Design review of a minibinder against a mycobacterial DUF3558 protein

The target is a DUF3558 domain-containing protein from Mycobacteriaceae.

Target sequence: MTNVKHLVLVMVAGCAVASCQSHAGTASGQQGGSAGAAPSERATAKPIDACSMLSPQDISGLLGVTVQGTSTGKDPQMGDCSWENPATMESISLQISNPGTARNNTLPPPEAGFPDPSKPGPDGMRLLGGGQVEFAAGNRVNTVQVAVLKLSSDQANSAAIDLARKISPQVPT

Starting binder sequence: NRFERRIKRILRKAKRQSKRIYMMVRNMLINVIQKYGDGGSEAAEEILEKIEDLVEEAEKEGLSDEEFQRRLRYIQAQL

Every structure here is a computed model, and every binding verdict is a prediction drawn from it, not a measurement.

Under Y22R, in the binder's second helix, predicted affinity moves upward. The starting design has no reliable docking position, and this candidate finds one. Arg22 makes no lasting contact with the target, however, so the contacts do not explain the gain. The candidate becomes the reference, the best design so far, on which new swaps are made and judged.

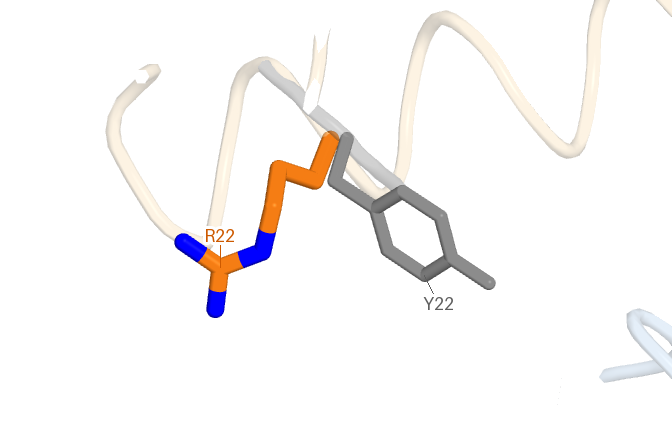
Y22R, with the old binder laid onto the new pose, the old side chain gray and the new one orange; target residues, blue in close-ups, are too distant to appear. Throughout, dashed lines are the polar contacts of just the one model drawn; the description keeps to bonds found in a majority of the models.

Think of R26F with R70G as a large downgrade to predicted binding. In the reference, binder Arg26 forms a salt bridge with target Glu84 and rests on Met89, while binder Arg70, in the fourth helix, pairs with target Glu111 and lies against Phe114. The candidate no longer docks convincingly, plausibly because neither replacement can pair with an acidic side chain. Both swaps are dropped.

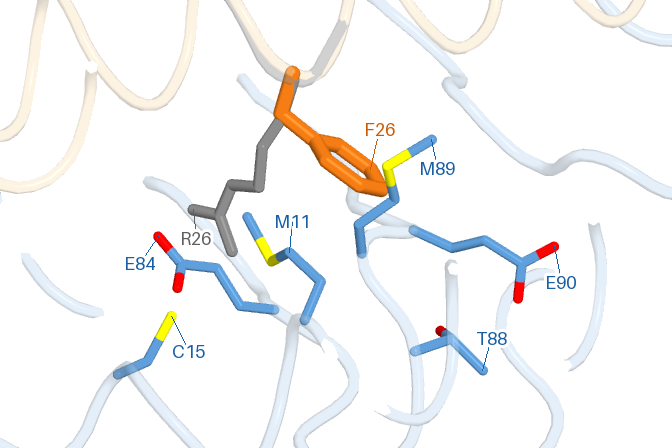
R26F, laid onto the earlier design's pose, near target Glu84, Thr88, Met89 and Glu90.

The predicted outcome for I30R with R70H, against the reference, is a large loss. Binder Ile30 sits in a nonpolar patch of target Met89, Ala147 and Leu149, probably a poor home for a long, charged arginine. The shorter, mostly neutral histidine is also unlikely to preserve the bridge to target Glu111. No dependable pose remains, either swap could be responsible, and the reference stands.

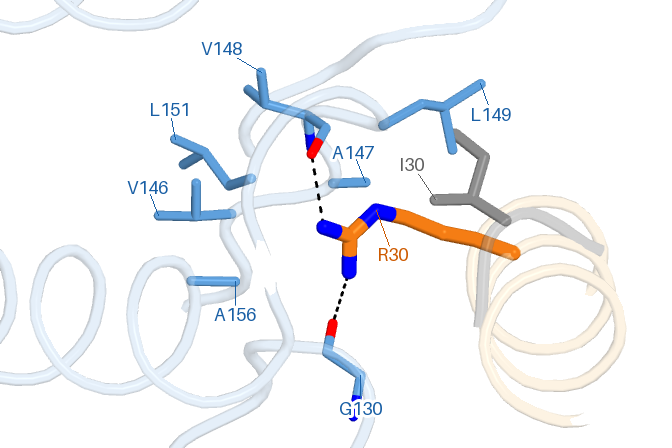
I30R, with target residues including Ala147, Val148 and Leu149.

M23V with I30V is a predicted gain for binding. Binder Met23 presses against target Ser82 and Glu84, whereas Val23 only grazes them and Ser93. Binder Val30 keeps the isoleucine's nonpolar partners. Elsewhere, binder Leu29 and Gln34 gain packing against target Met89 and Leu149 respectively, and binder Gln76 hydrogen-bonds to the target backbone at Gly129. Smaller side chains may let the second helix seat more comfortably. Both swaps carry forward.

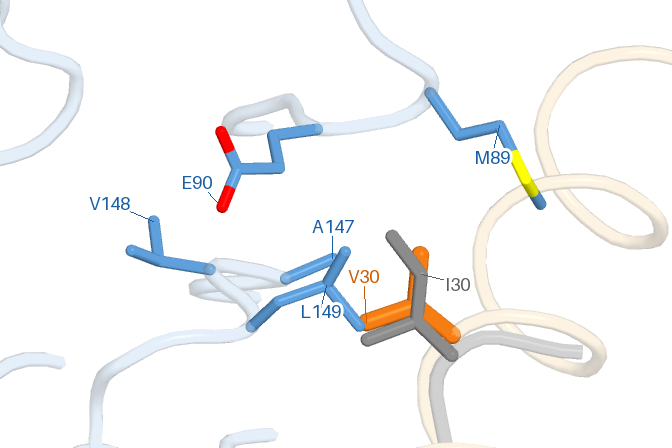
I30V beside target Met89, Ala147 and Leu149.

Under M24D and Q34K, modelled affinity rises. Binder position 24 has no persistent target partner either way. Binder Lys34, like the glutamine, hydrogen-bonds to the target backbone at Val148 and Leu151 and lies along Leu149. Its charged tip may suit that loop's carbonyls, though the swaps cannot be credited separately. New hydrogen bonds also join binder Arg26 to the backbone of target Asn85, and binder Gln69 to target Gln95. This becomes the reference.

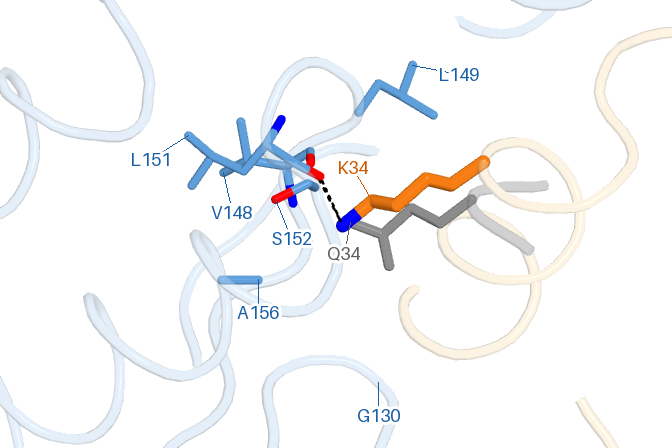
Q34K beside target Val148, Leu149 and Leu151.

Think of I51V with D65L as an upgrade to computed binding. Binder position 51, in the third helix, stays out of the interface, while Leu65, in the fourth, brushes target Gln95 where the aspartate had no stable contact. Binder Arg26 trades backbone bonds at target Asn85 and Thr88 for a bond to Ser91. Binder Gln76 settles against target Gly130, and binder Leu29 eases off target Met89. These mixed changes offer no clear cause. Both swaps are kept.

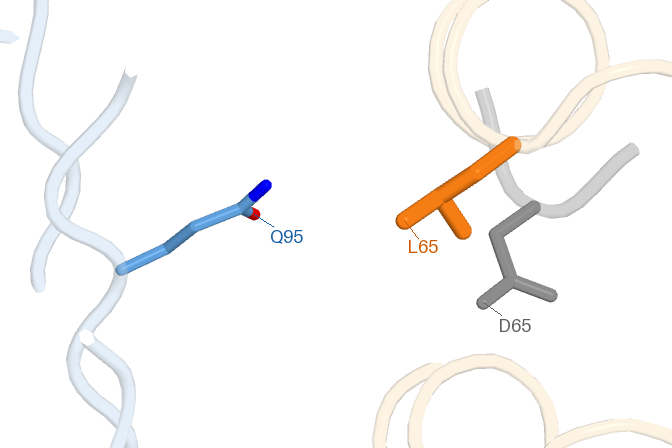
D65L near target Gln95.

For K34N with R73S, the predicted result against the reference is a heavy loss. Binder Asn34 only skims target Val148 and Leu149, apparently too short to make the lysine's backbone bonds. Binder Ser73 gives up the arginine's packing against target Leu128. The binder shifts, bringing its Lys19 to target Thr70 and its Tyr74 to target Phe114, but these contacts evidently do not compensate. Neither swap is kept.

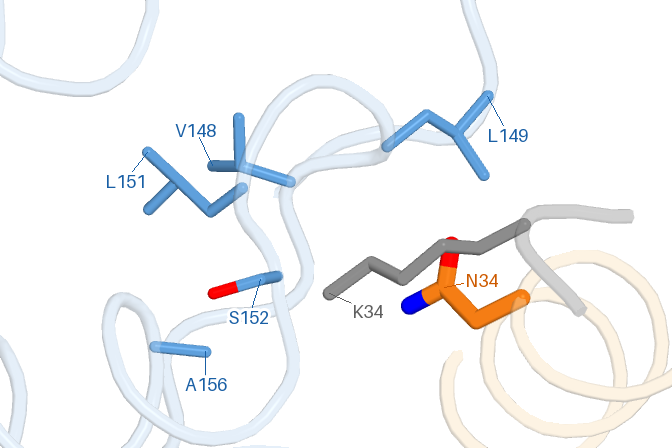
K34N with target Val148, Leu149 and Leu151.

I33M with K34V is a loss for predicted binding. Binder Met33 retains contact with target Leu149 and adds Met89. Binder Val34 also lies against target Leu149, but its side chain cannot hydrogen-bond to the loop. Both replacements of Lys34 lose those bonds, which suggests that nonpolar contact alone is not enough here. The reference is unchanged.

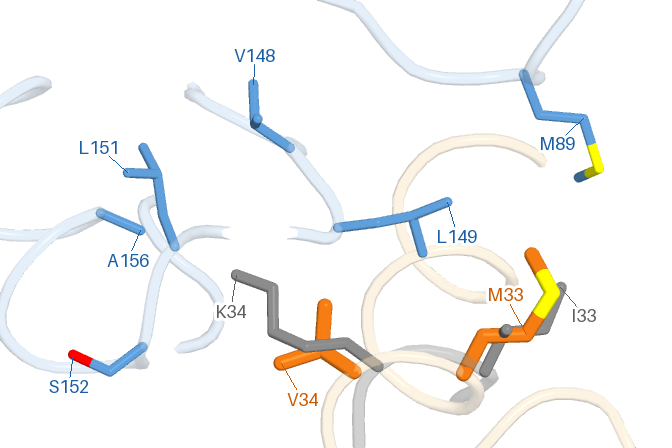
K34V and I33M near target Met89, Val148, Leu149 and Leu151.

Under N27I and I33V, expected affinity hardly moves. Binder Asn27 hydrogen-bonds to Ser91, Ser93 and Gln145 on the target's strands; isoleucine gives up those bonds but covers Ser91, Gln145 and Ala147. Binder Val33 still meets target Leu149. Binder Arg20 gains a salt bridge to target Asp80, while binder Lys34 loses its bond to target Val148. The gains and losses may cancel, and the swaps are set aside.

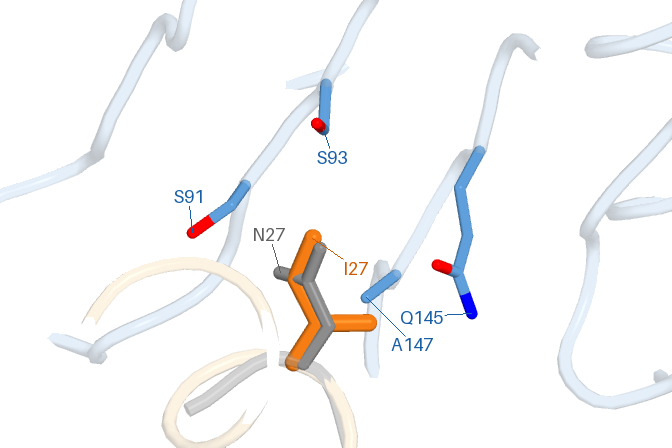
N27I with target Ser91, Ser93, Gln145 and Ala147.

Think of N31F with L79I as a steep downgrade in the prediction. Binder Phe31 still touches target Gly130 but loses the asparagine's hydrogen bond to its backbone. Binder Gln76 also loses its contacts with target Gly130 and Gln132. Since the binder's terminal residue 79 engages nothing on the target, the bulky ring is the likelier cause, though it is not tested alone. Both swaps are discarded.

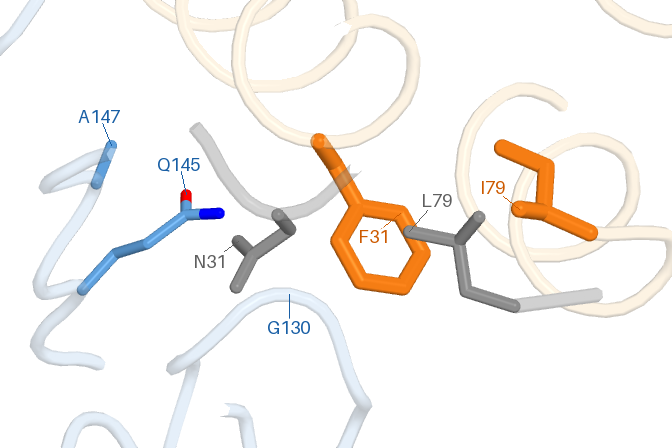
N31F and L79I, with target Gly130, Gln145 and Ala147.

The modelled outcome for R5K with V30I, relative to the reference, is a wash. Binder position 5, in the first helix, holds no target contact. Binder Ile30 occupies the same patch as valine and adds target Glu90. Either branched residue seems to fit, hinting that M23V mattered more in the earlier pairing. The reference keeps Arg5 and Val30.

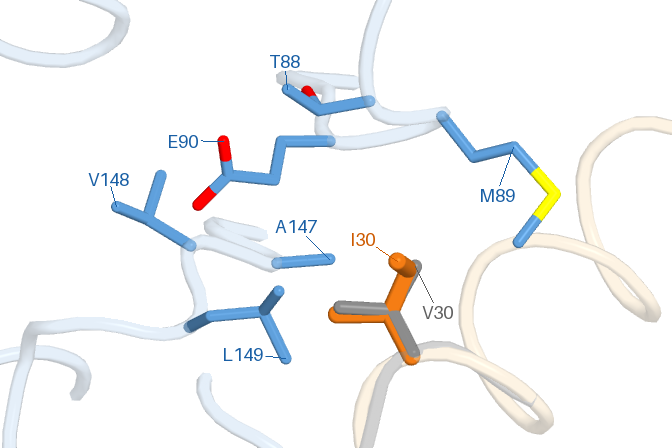
V30I among target Met89, Glu90, Ala147 and Leu149.

L29F with N31Q is a computed gain for binding. Binder Leu29 scarcely reaches target Met89, whereas Phe29 packs against it, as binder Ile7 now does too. Aromatic rings often pair well with methionine, which may help here. Binder Gln31 remains an amide and preserves the backbone bond to target Gly130 that phenylalanine lost. Binder Arg26 regains its bond to target Asn85 at the expense of Ser91. Both swaps enter the reference.

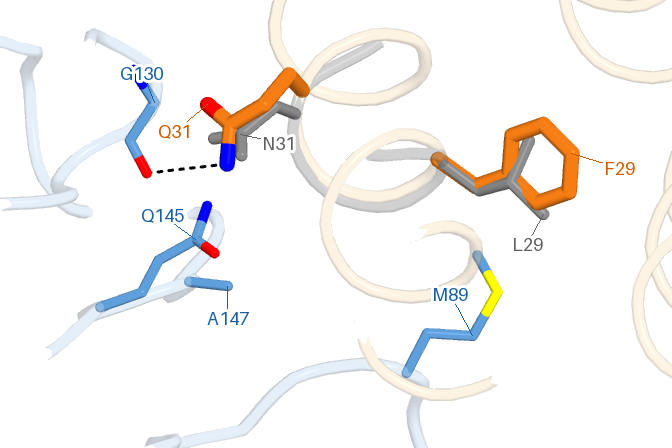
N31Q and L29F near target Met89, Gly130, Gln145 and Ala147.

Under R26G and R73M, predicted affinity falls. Binder Gly26 barely reaches target Met89, losing the arginine's salt bridge to Glu84 and its backbone bonds to Asn85, Thr88 and Met89. Glycine also tends to weaken helices. Binder Met73 keeps target Leu128 and adds Pro117, so position 26 is the more probable cause. The pose shifts, and binder Arg20 and Asn27 lose their respective bonds to target Leu94 and Ser93. The reference stays.

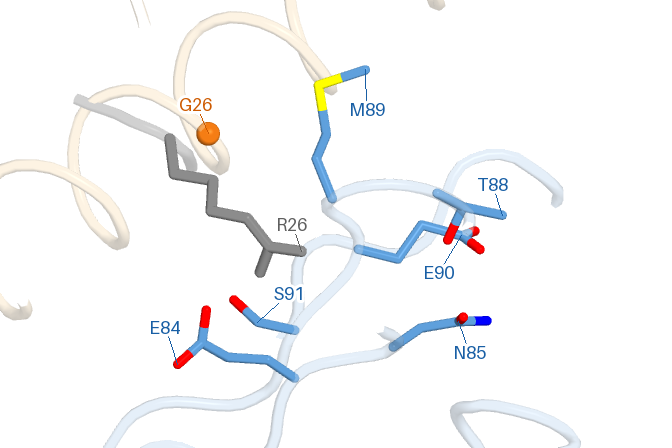
R26G beside target Glu84, Asn85, Thr88 and Met89.

Think of Q17V with E66K as neutral for predicted binding. Binder position 17, in the first helix, has no regular target partner before or after. Binder Lys66, in the fourth, comes just within reach of target Glu111, but the reversed charge yields no salt bridge. Neither swap is adopted.

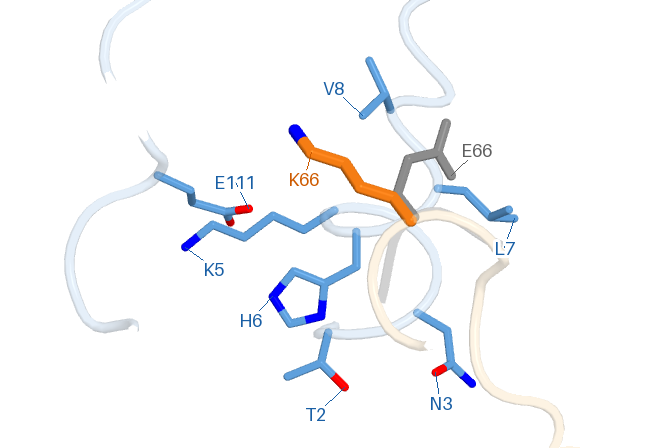
E66K with target Glu111 and N-terminal target residues including Lys5 and His6.

The expected outcome for L63V, compared with the reference, is a wash. Neither side chain at this binder loop position keeps contact with the target. The salt bridge between binder Arg20 and target Asp80 reappears, again without a net benefit. Leu63 stays.

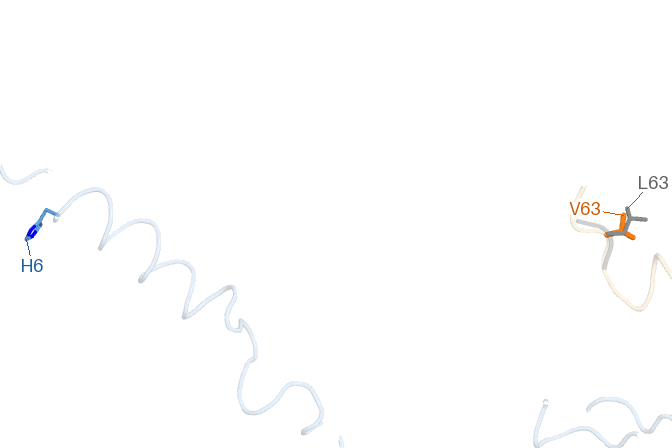
L63V with target His6.

R22K with E66R is predicted to be binding-neutral. By now binder Arg22 forms a salt bridge with target Glu84, which Lys22 does not retain. Binder Arg66, like the lysine tried there, only brushes target Glu111. The bridge from position 22 therefore looks dispensable, perhaps because binder Arg26 already engages that glutamate. The reference is retained.

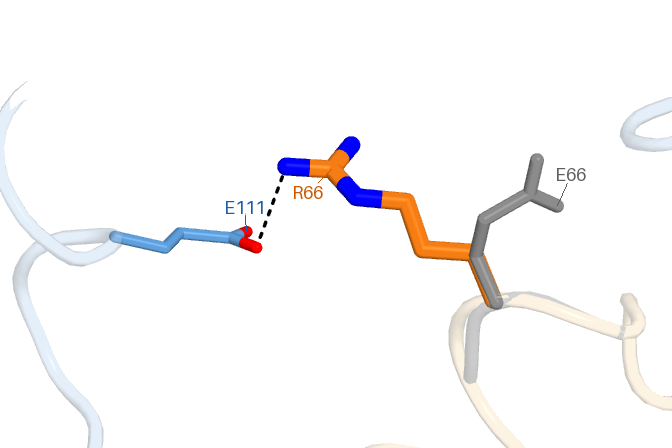
E66R near target Glu111, with the old binder laid onto the new pose.

The best design overall carries Y22R, M23V, M24D, L29F, I30V, N31Q, Q34K, I51V and D65L. It has a confidently modelled interface and is predicted to bind far better than the start.

Final binder sequence: NRFERRIKRILRKAKRQSKRIRVDVRNMFVQVIKKYGDGGSEAAEEILEKVEDLVEEAEKEGLSLEEFQRRLRYIQAQL

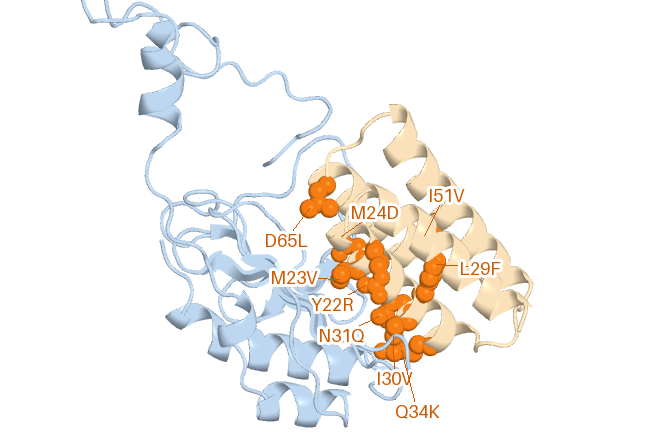
The final complex, with the target pale blue, the binder pale orange and the side chains that differ from the start as orange spheres.

The predictions favor a binder whose second helix carries most of the interface, with long basic side chains at two sites: Arg26 for target Glu84 and the neighboring backbone, and Lys34 for the target backbone at Val148 and Leu151. Between them, they favor nonpolar cover for target Met89, Ala147 and Leu149, supplied by binder Phe29 and by valine or isoleucine at 30 and 33. An amide at binder position 31 suits target Gly130, a compact valine suits 23, and 27 accepts either asparagine or isoleucine. From the fourth helix, binder Arg70 meets target Glu111 and Phe114, and binder Arg73 covers target Leu128.

The predictions disfavor removing binder Arg26 or Arg70, shortening Lys34, placing a charge at 30 or putting a ring at 31, although each warning is inferred from paired swaps. At binder position 22, arginine or lysine is preferred to the starting tyrosine, while a positive charge at 66 brings no evident predicted benefit.